# Shaping a minibinder for an RNA 2',3'-cyclic phosphodiesterase

The target, an RNA 2',3'-cyclic phosphodiesterase from Mycoplasmatota: MRLFIGVELAEDVKSILENYQNTLKQESYRGNYSRKENLHLTLFFIGETSADDLSLWEGIISDVAKRTSTFALELAGVNSFVRNRRHIVYVEVKKHKELLNLWDTLIKEINKRGINSQVGEYTSHITLAREAEFNKSFDEIKKGFVNLKLTSPVQDIILFESTRINGVLTYLPLKKEKLKLGE

The starting binder, 72 residues long: MSEAASELEDLLDEMMDASPGDPFDMRNVIKQGFRELRRIERENPSPEVKEAAKELFAYLRELMQEIEEEEQ

Predicted structure:
């Protein structure tokens, strides 16, 4: 089973991001756009995991949740990474101390279990599309997304399974652990 | 594209969701991708899965080369 750890977005935020995707599609002639239901923020990629290790990862996110208070993500504009005219288009997420603390706590709990997480600096983002190609420069396209501000509450840390159900890529929340209520 | 090739592409996309665009993070993602593709090859995959794996190996090699050239 293929796993990752992340946070979900509020439903109204996902609807707004779907509208961003529709705007981007008007300017693109190809691309793989994430389903609205799949829009999320990834904290840590786990990969292929045996069912025997599932309780290990559930324990990790449980301990993280006990040490982390709720906060809000601040979403900003749209940007992309481009290679050979193909874009990964994403929403920028502000690197607030609360988000960085959540990530740092997660890495520490992983390391306590003897799992060597050789990760670099955390770069937070929400992917909208992959392999996207556009009819005009992306610098022009992204001007339509400047000065956009959205917030989405972070109330849980989630262990996701990535799987295809009837050919449809689906991110199943296997376990949600509630963060502490803020002080 | 086969279901097996779709699974390999989903894997790489999900790895990239963790850290896109940072050359250091992309290198780690690419290394993990190579490990998963080598694991699949050791399991004696079908000819269709083998061909999909060859295409993804070539893609990952191109990405790694681009990253190494940017760091020069």
């Amino acid at each position: 089973m293929r796993l990752f750890i992340g946070v979900e977005l509020a439903e109204d935020v996902k609807s707004i991001l779907e509208n961003y995707q529709n705007t981007l599609k008007q300017e693109s002639y190809r691309g793989n756009y994430s389903r609205k239901e799949n829009l999320h923020l990834t904290l840590f990629f786990i990969g292929e995991t045996s069912a025997d290790d599932l309780s290990l990862w559930e324990g990790i996110i449980s301990d993280v949740a006990k040490r982390t208070s709720t906060f809000a993500l601040e979403l900003a504009g749209v940007n992309s990474f481009v290679r050979n005219r193909r874009h990964i288009v994403y929403v920028e997420v502000k690197k607030h101390k609360e988000l960085l603390n959540l990530w740092d706590t997660l890495i520490k709990e992983i390391n306590k279990r003897g799992i060597n997480s050789q990760v670099g600096e955390y770069t937070s983002h929400i992917t909208l599309a992959r392999e996207a190609e556009f009819n005009k420069s992306f610098d022009e396209i992204k001007k339509g997304f400047v000065n956009l501000k959205l917030t989405s509450p972070v109330q849980d840390i989630i262990l996701f399974e990535s799987t295809r159900i009837n050919g449809v890529l689906t991110y199943l929340p296997l376990k949600k652990e509630k963060l502490k209520l803020g002080e | 594209m086969s279901e097996a090739a779709s699974e390999l592409e989903d894997l790489l996309d999900e790895m990239m969701d963790a850290s896109p665009g940072d050359p250091f993070d992309m290198r780690n993602v690419i290394k993990q991708g190579f490990r998963e593709l080598r694991r699949i090859e050791r399991e004696n995959p079908s000819p269709e899965v083998k061909e999909a794996a060859k295409e993804l190996f070539a893609y990952l090699r191109e990405l790694m080369q681009e990253i190494e050239e940017e760091e020069q």

The binder's first helix lies across a site where the target's positively charged Arg2, Arg130 and Arg164 mix with the nonpolar Phe45 and Ile88. All structures and effects here come from computation, not from experiment. Each candidate makes a few swaps in the template, meaning the best binder so far, and is compared with it.

## The first helix and its surroundings

Binder Glu14, in helix 1, forms a salt bridge with target Arg2, rests against Phe45 and hydrogen-bonds to Ser162. The binder's loop residue Gly21 has no steady partner. Is complex formation favoured or disfavoured by Glu14Asp + Gly21Ile?

Neither, by prediction, so the template stays. Asp14 keeps those partners and adds a hydrogen bond to target Tyr171, while Ile21 reaches target Phe81, Tyr90 and His125. The extra contacts bring no evident gain.

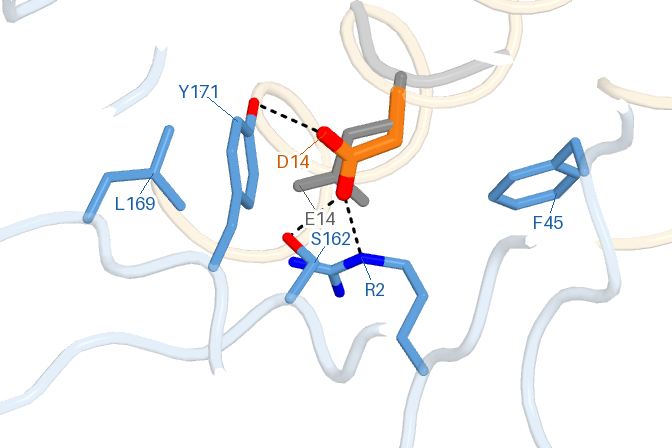
Glu14Asp, with the old side chain gray, the new one orange, and target residues including Arg2, Ser162 and Tyr171 blue. The close-ups each come from a single predicted structure, whose polar contacts are dashed; the text counts only contacts that most of the models share.

Suppose someone swaps in Glu14Met + Phe24Leu, replacing that same glutamate and an unengaged phenylalanine in helix 2. Would that be an upgrade?

No, predicted binding is more of a wash, and the template stands. Met14 lies against target Arg2, Leu3, Phe4, Phe45 and Ser162, so packing may compensate for the lost salt bridge. Leu24 finds no partner.

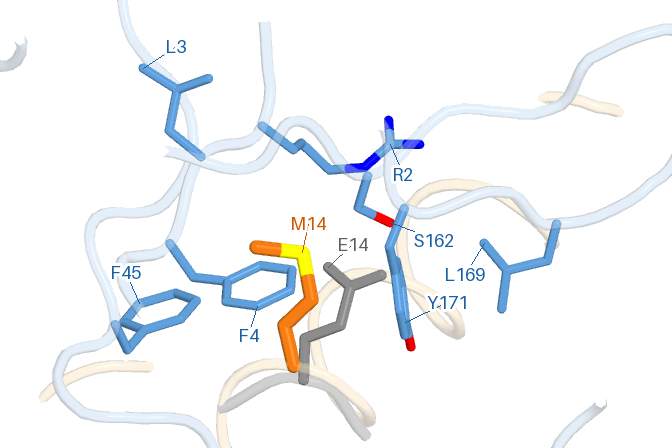
Glu14Met beside target Arg2, Phe4 and Phe45.

Binder Gly21 and Phe24 lack lasting contacts, and Glu66, in helix 3, only grazes target Arg83 and Asn84. Which way, if any, does binding move with Gly21Ala + Phe24Trp + Glu66Asp?

No change is predicted, and nothing is kept. Ala21 meets target Tyr90, but Trp24 and Asp66 engage no more than their predecessors.

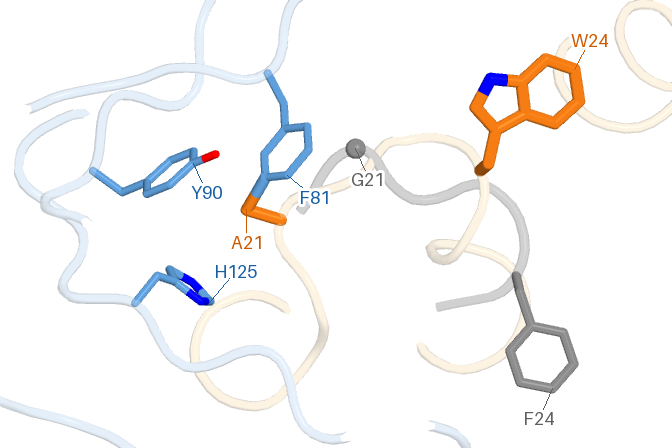
Gly21Ala + Phe24Trp with target Phe81, Tyr90 and His125.

Binder Leu11 and Glu14 both lean on target Arg2 and Phe45. If your budget covers only variants that improve binding, does Leu11Arg + Glu14Pro qualify?

It doesn't; predicted binding goes down, and no reliable bound arrangement emerges. Proline may disrupt helix 1, and the new arginine may repel target Arg2.

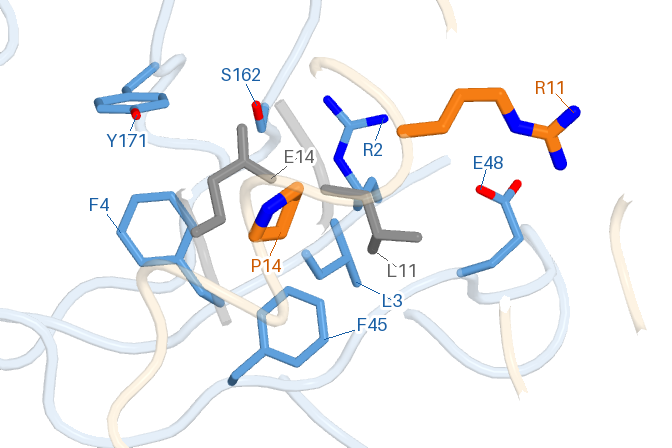
Leu11Arg + Glu14Pro overlaid on the template's pose, near target Arg2 and Phe45.

Binder Asp10 pairs with target Arg164 and touches Leu169, while Phe24 and Gln32 in binder helix 2 are unengaged. Does Asp10Thr + Phe24Gln + Gln32Lys favour or disfavour the complex?

It is predicted to disfavour it, and the binder cannot be placed with confidence. Losing the Asp10 salt bridge is a plausible cause, though no swap is tested alone.

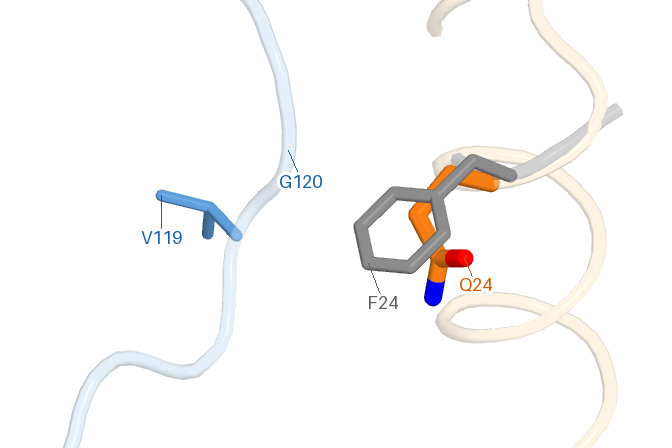
Phe24Gln overlaid on the template's pose, near target Val119 and Gly120.

## The second helix and its neighbours

Binder Glu7, in helix 1, pairs with target Arg2. Binder Asp25, in helix 2, has no steady contact, and Glu66 merely brushes the target. Would Glu7Asp + Asp25His + Glu66Ile be an upgrade?

Yes, a predicted upgrade, and it becomes the template. The pose shifts: His25 settles against target Phe44, Asp7 holds target Arg2 by both a salt bridge and a backbone hydrogen bond, and Ile66 has no partner. Binder Glu55 replaces Glu70 in pairing with target Arg83. A histidine ring probably suits the aromatic Phe44 better than a carboxylate, but the credit cannot be divided.

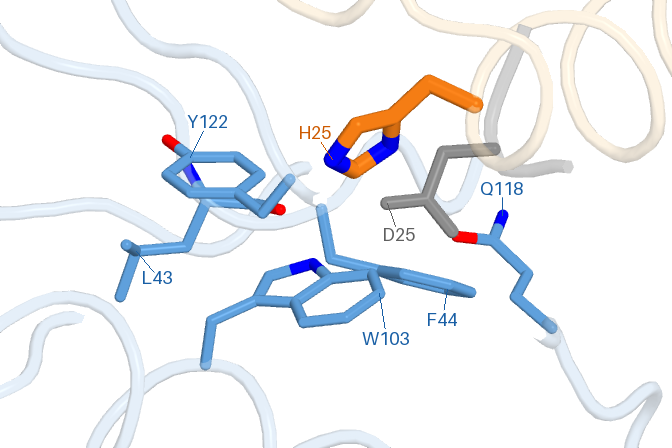
Asp25His among target Leu43, Phe44 and Tyr122.

Binder Glu14 still pairs with target Arg2, Phe24 now touches target Gln118, and Glu55 makes its salt bridge from helix 3. In which direction, if any, does Glu14Gln + Phe24Leu + Glu55Asp take binding?

Downward: modelled binding deteriorates. Gln14 keeps its packing and hydrogen bond, but both salt bridges vanish, and Leu24 only skims target Gly120. Since an uncharged residue at position 14 is tolerated in an earlier candidate, the combined losses may be what matters.

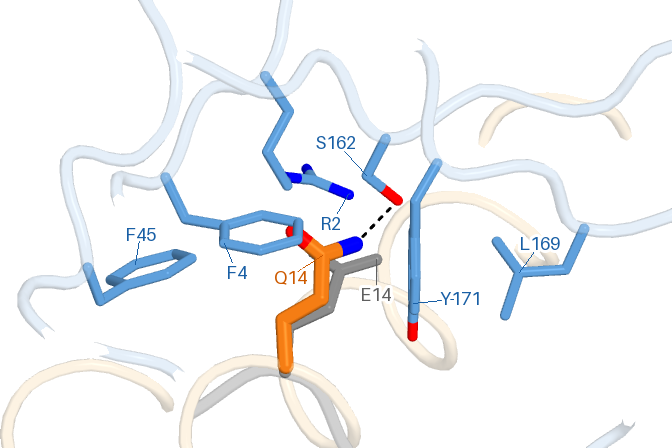
Glu14Gln beside target Arg2, Phe45 and Ser162.

Binder Gln32 now hydrogen-bonds to the backbone of target Ile46, while Ile67 in binder helix 3 has no lasting target contact. Does Gln32Val + Ile67Leu qualify for a budget reserved for improvements?

It qualifies; predicted binding rises sharply, making this the template. Val32 rests on target Phe45, and binder Asp13 gains hydrogen bonds to target Asn32 and Arg130. Covering an aromatic ring with a nonpolar side chain is a likely benefit, although Leu67, still off the target, could help from within the binder.

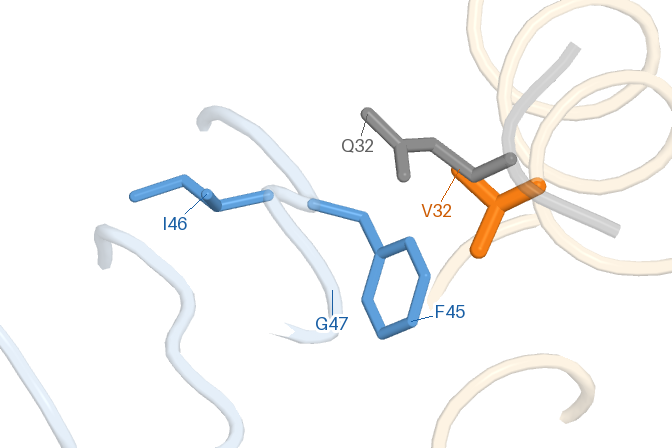
Gln32Val next to target Phe45, Ile46 and Gly47.

In this template, binder Pro23 touches target Glu121, and Phe24 nestles among target Phe44, Trp103, Ile107 and the Gln118 to Gly120 loop. Binder His25 hydrogen-bonds to the target backbone at Leu43 and Phe45. Is complex formation favoured or disfavoured by Pro23His + Phe24Leu + His25Met?

Neither; it is computed to be about the same, so the template stays. His23 loses contact, but Leu24 still reaches target Trp103 and Ile107, and Met25 covers target Phe44 and Phe45. Nonpolar packing may offset the missing hydrogen bonds.

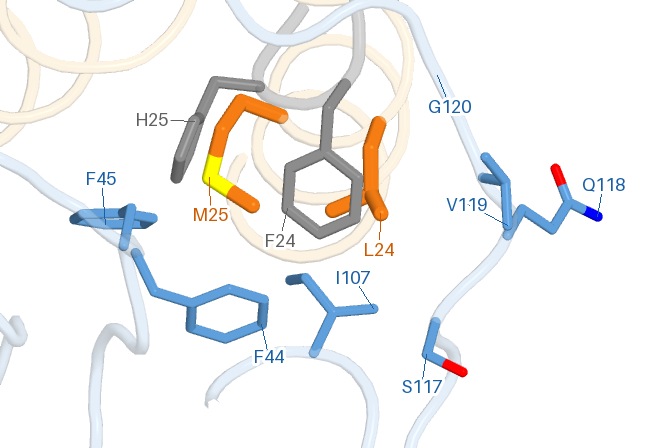
Phe24Leu + His25Met with target Phe44, Phe45 and Ile107.

Binder Asp13 forms a salt bridge with target Arg130, and Glu62, in binder helix 3, touches target Arg83. Suppose both change along with the nestled Phe24, as Asp13His + Phe24Leu + Glu62Asp. Is that an upgrade?

No, a predicted downgrade. His13 loses the salt bridge and the hydrogen bond to target Asn32, and Leu24 packs less widely, although Asp62 gains a salt bridge to target Arg83. With Leu24 tolerated elsewhere, suspicion falls on removing the charge at position 13.

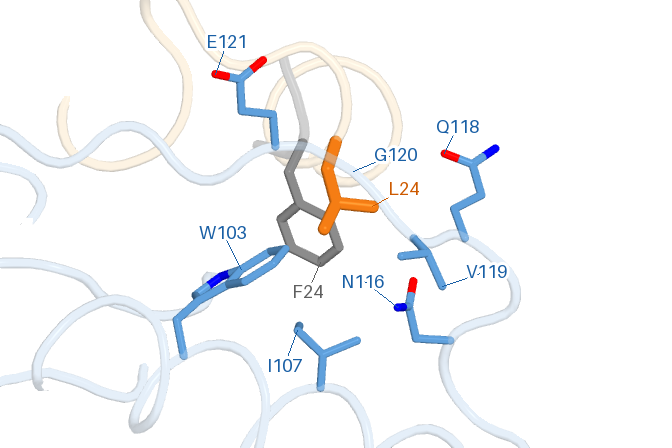
Phe24Leu among target Trp103, Ile107 and Gln118.

## The end of the first helix and the loop

Binder Met15 lies on target Phe45, while Glu14 engages target Arg2, Ser162 and Tyr171. What direction, if any, does binding take with Glu14Asp + Met15Lys?

Steeply downward, in the prediction. Lys15 still meets target Phe45 and Asp14 keeps the salt bridge, but the pose shifts and binder Asp7 lets go of target Arg2. Asp14 appears harmless in the first candidate, so the likelier problem is lysine's charge on a nonpolar patch near arginines.

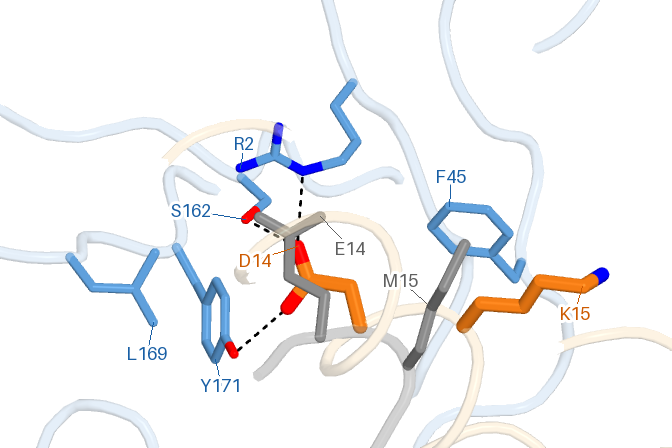
Glu14Asp + Met15Lys beside target Arg2 and Phe45.

Binder Met16 fits against target Ile88, Arg130 and Glu131, Phe24 occupies its pocket, and Leu63 reaches from helix 3 to target Phe81. If only improvements earn a place in the budget, does Met16His + Phe24Ile + Leu63Tyr?

It doesn't; expected binding falls a long way. His16 keeps target Ile88 and gains a backbone hydrogen bond to His125, but leaves Arg130 and Glu131. Ile24 misses target Phe44, Trp103 and Ile107, and Tyr63 disengages. Lost packing at several places probably adds up.

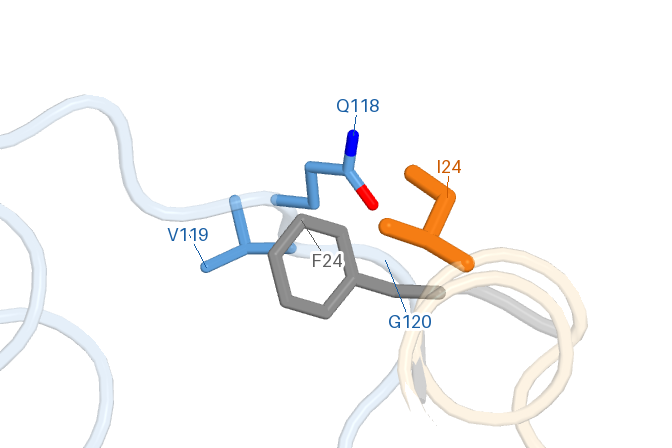
Phe24Ile near target Gln118, Val119 and Gly120.

Met16Phe + Pro23Ala + Glu43Lys replaces that same methionine, the proline touching target Glu121, and a helix 2 glutamate with no target partner. Is the complex favoured or disfavoured?

Strongly disfavoured, by prediction. Phe16 contacts target Phe81 and Ile88, Ala23 and Lys43 have no steady partners, and binder Asp13 loses its hydrogen bonds. A rigid ring may fit position 16 less well than flexible methionine, though the other swaps could contribute.

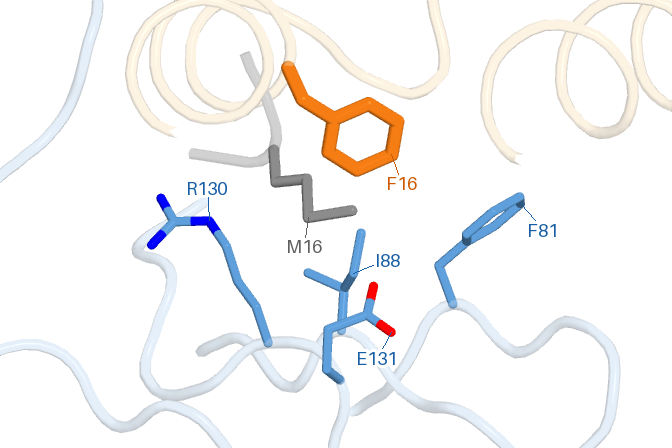
Met16Phe among target Phe81, Ile88, Arg130 and Glu131.

Binder Asp7 holds target Arg2, and Pro20 in the binder's loop sits against target Phe81, Ile88, Tyr90 and His125. Would swapping in Asp7Pro + Pro20Lys be an upgrade?

No, a large predicted downgrade, with no dependable pose to inspect. Presumably it hurts to remove a salt bridge while putting a long, charged side chain into a largely aromatic cluster.

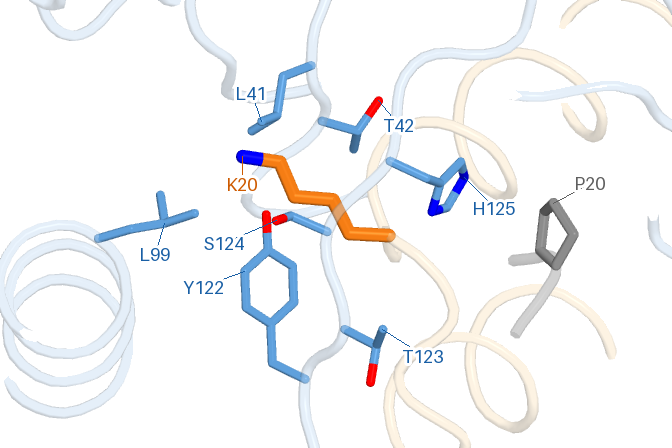
Pro20Lys overlaid on the template's pose, near target Tyr122, Thr123 and His125.

Binder Glu14 pairs with target Arg2. Binder Ser19, ending helix 1, hardly reaches target His125, and Gly21 only grazes target Phe81 and Thr123. Which way, if any, does Glu14Asp + Ser19Thr + Gly21Ile move binding?

Upward: predicted binding improves, and this becomes the template. Asp14 keeps the salt bridge and hydrogen-bonds to target Ser162 and Tyr171. Ile21 lies against target Tyr90 and Thr123, with a backbone hydrogen bond to the latter, while Thr19 stays marginal. Two of these swaps together make no difference in the starting binder, so the gain may depend on the changed template or on Thr19.

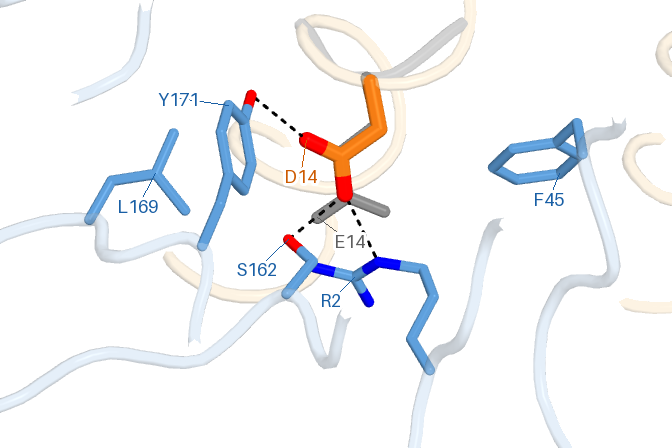
Glu14Asp beside target Arg2, Ser162 and Tyr171.

Binder Met16 still rests on target Ile88, Arg130 and Glu131. Its neighbour Asp17 pairs with target Arg130 and hydrogen-bonds to His125 and Tyr171. Does Met16Leu + Asp17Pro qualify for an improvements-only budget?

It doesn't; computed binding drops greatly. In a different pose, Leu16 moves to target Phe81 and His125, and Pro17 scarcely meets the target. Proline removes a well-connected carboxylate and probably distorts the helix.

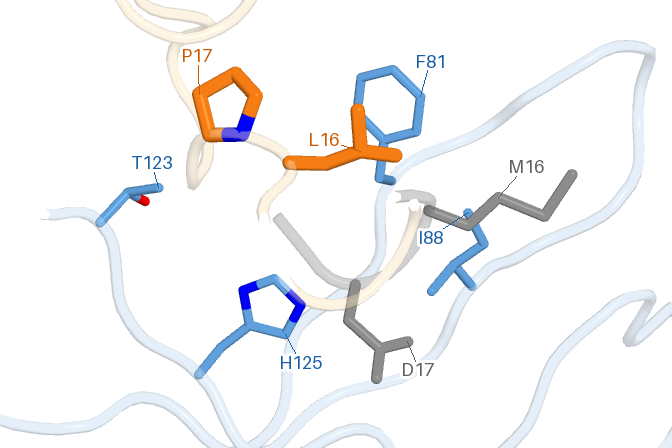
Met16Leu + Asp17Pro with target Phe81, Ile88, Thr123 and His125.

## The whole interface

The best design carries Glu7Asp + Glu14Asp + Ser19Thr + Gly21Ile + Asp25His + Gln32Val + Glu66Ile + Ile67Leu. It has a confidently modelled interface and is predicted to bind far better than the start.

Its sequence: MSEAASDLEDLLDDMMDATPIDPFHMRNVIKVGFRELRRIERENPSPEVKEAAKELFAYLRELMQILEEEEQ

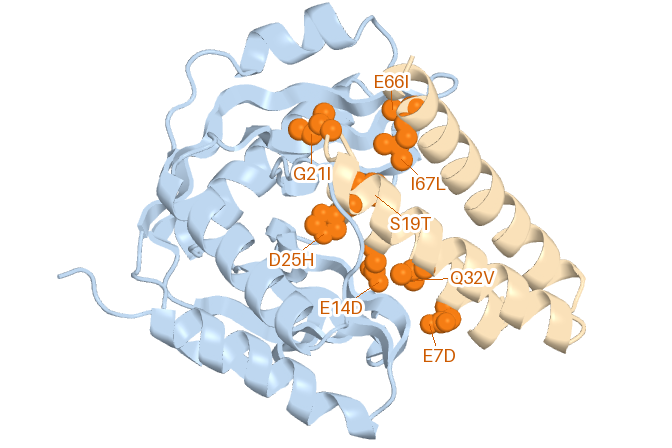
The final complex, with the target pale blue, the binder pale orange and the changed side chains as orange spheres.

The predictions favour an acidic first helix, with binder positions 7 and 14 facing target Arg2, 10 facing Arg164, and 13 and 17 facing Arg130, though 14 also tolerates methionine. They favour nonpolar binder residues alongside: Met15 and Val32 on target Phe45, flexible Met16 on target Ile88, and Pro20 and Ile21 by target Tyr90. In helix 2, phenylalanine or possibly leucine suits position 24, against target Trp103 and Ile107, and histidine or methionine suits 25, against target Phe44.

Because the swaps come in groups, the cautions are inferences: avoid proline in helix 1, positive charge at 11, 15 or 20, rings at 16, and loss of the acids at 10, 13 and 17.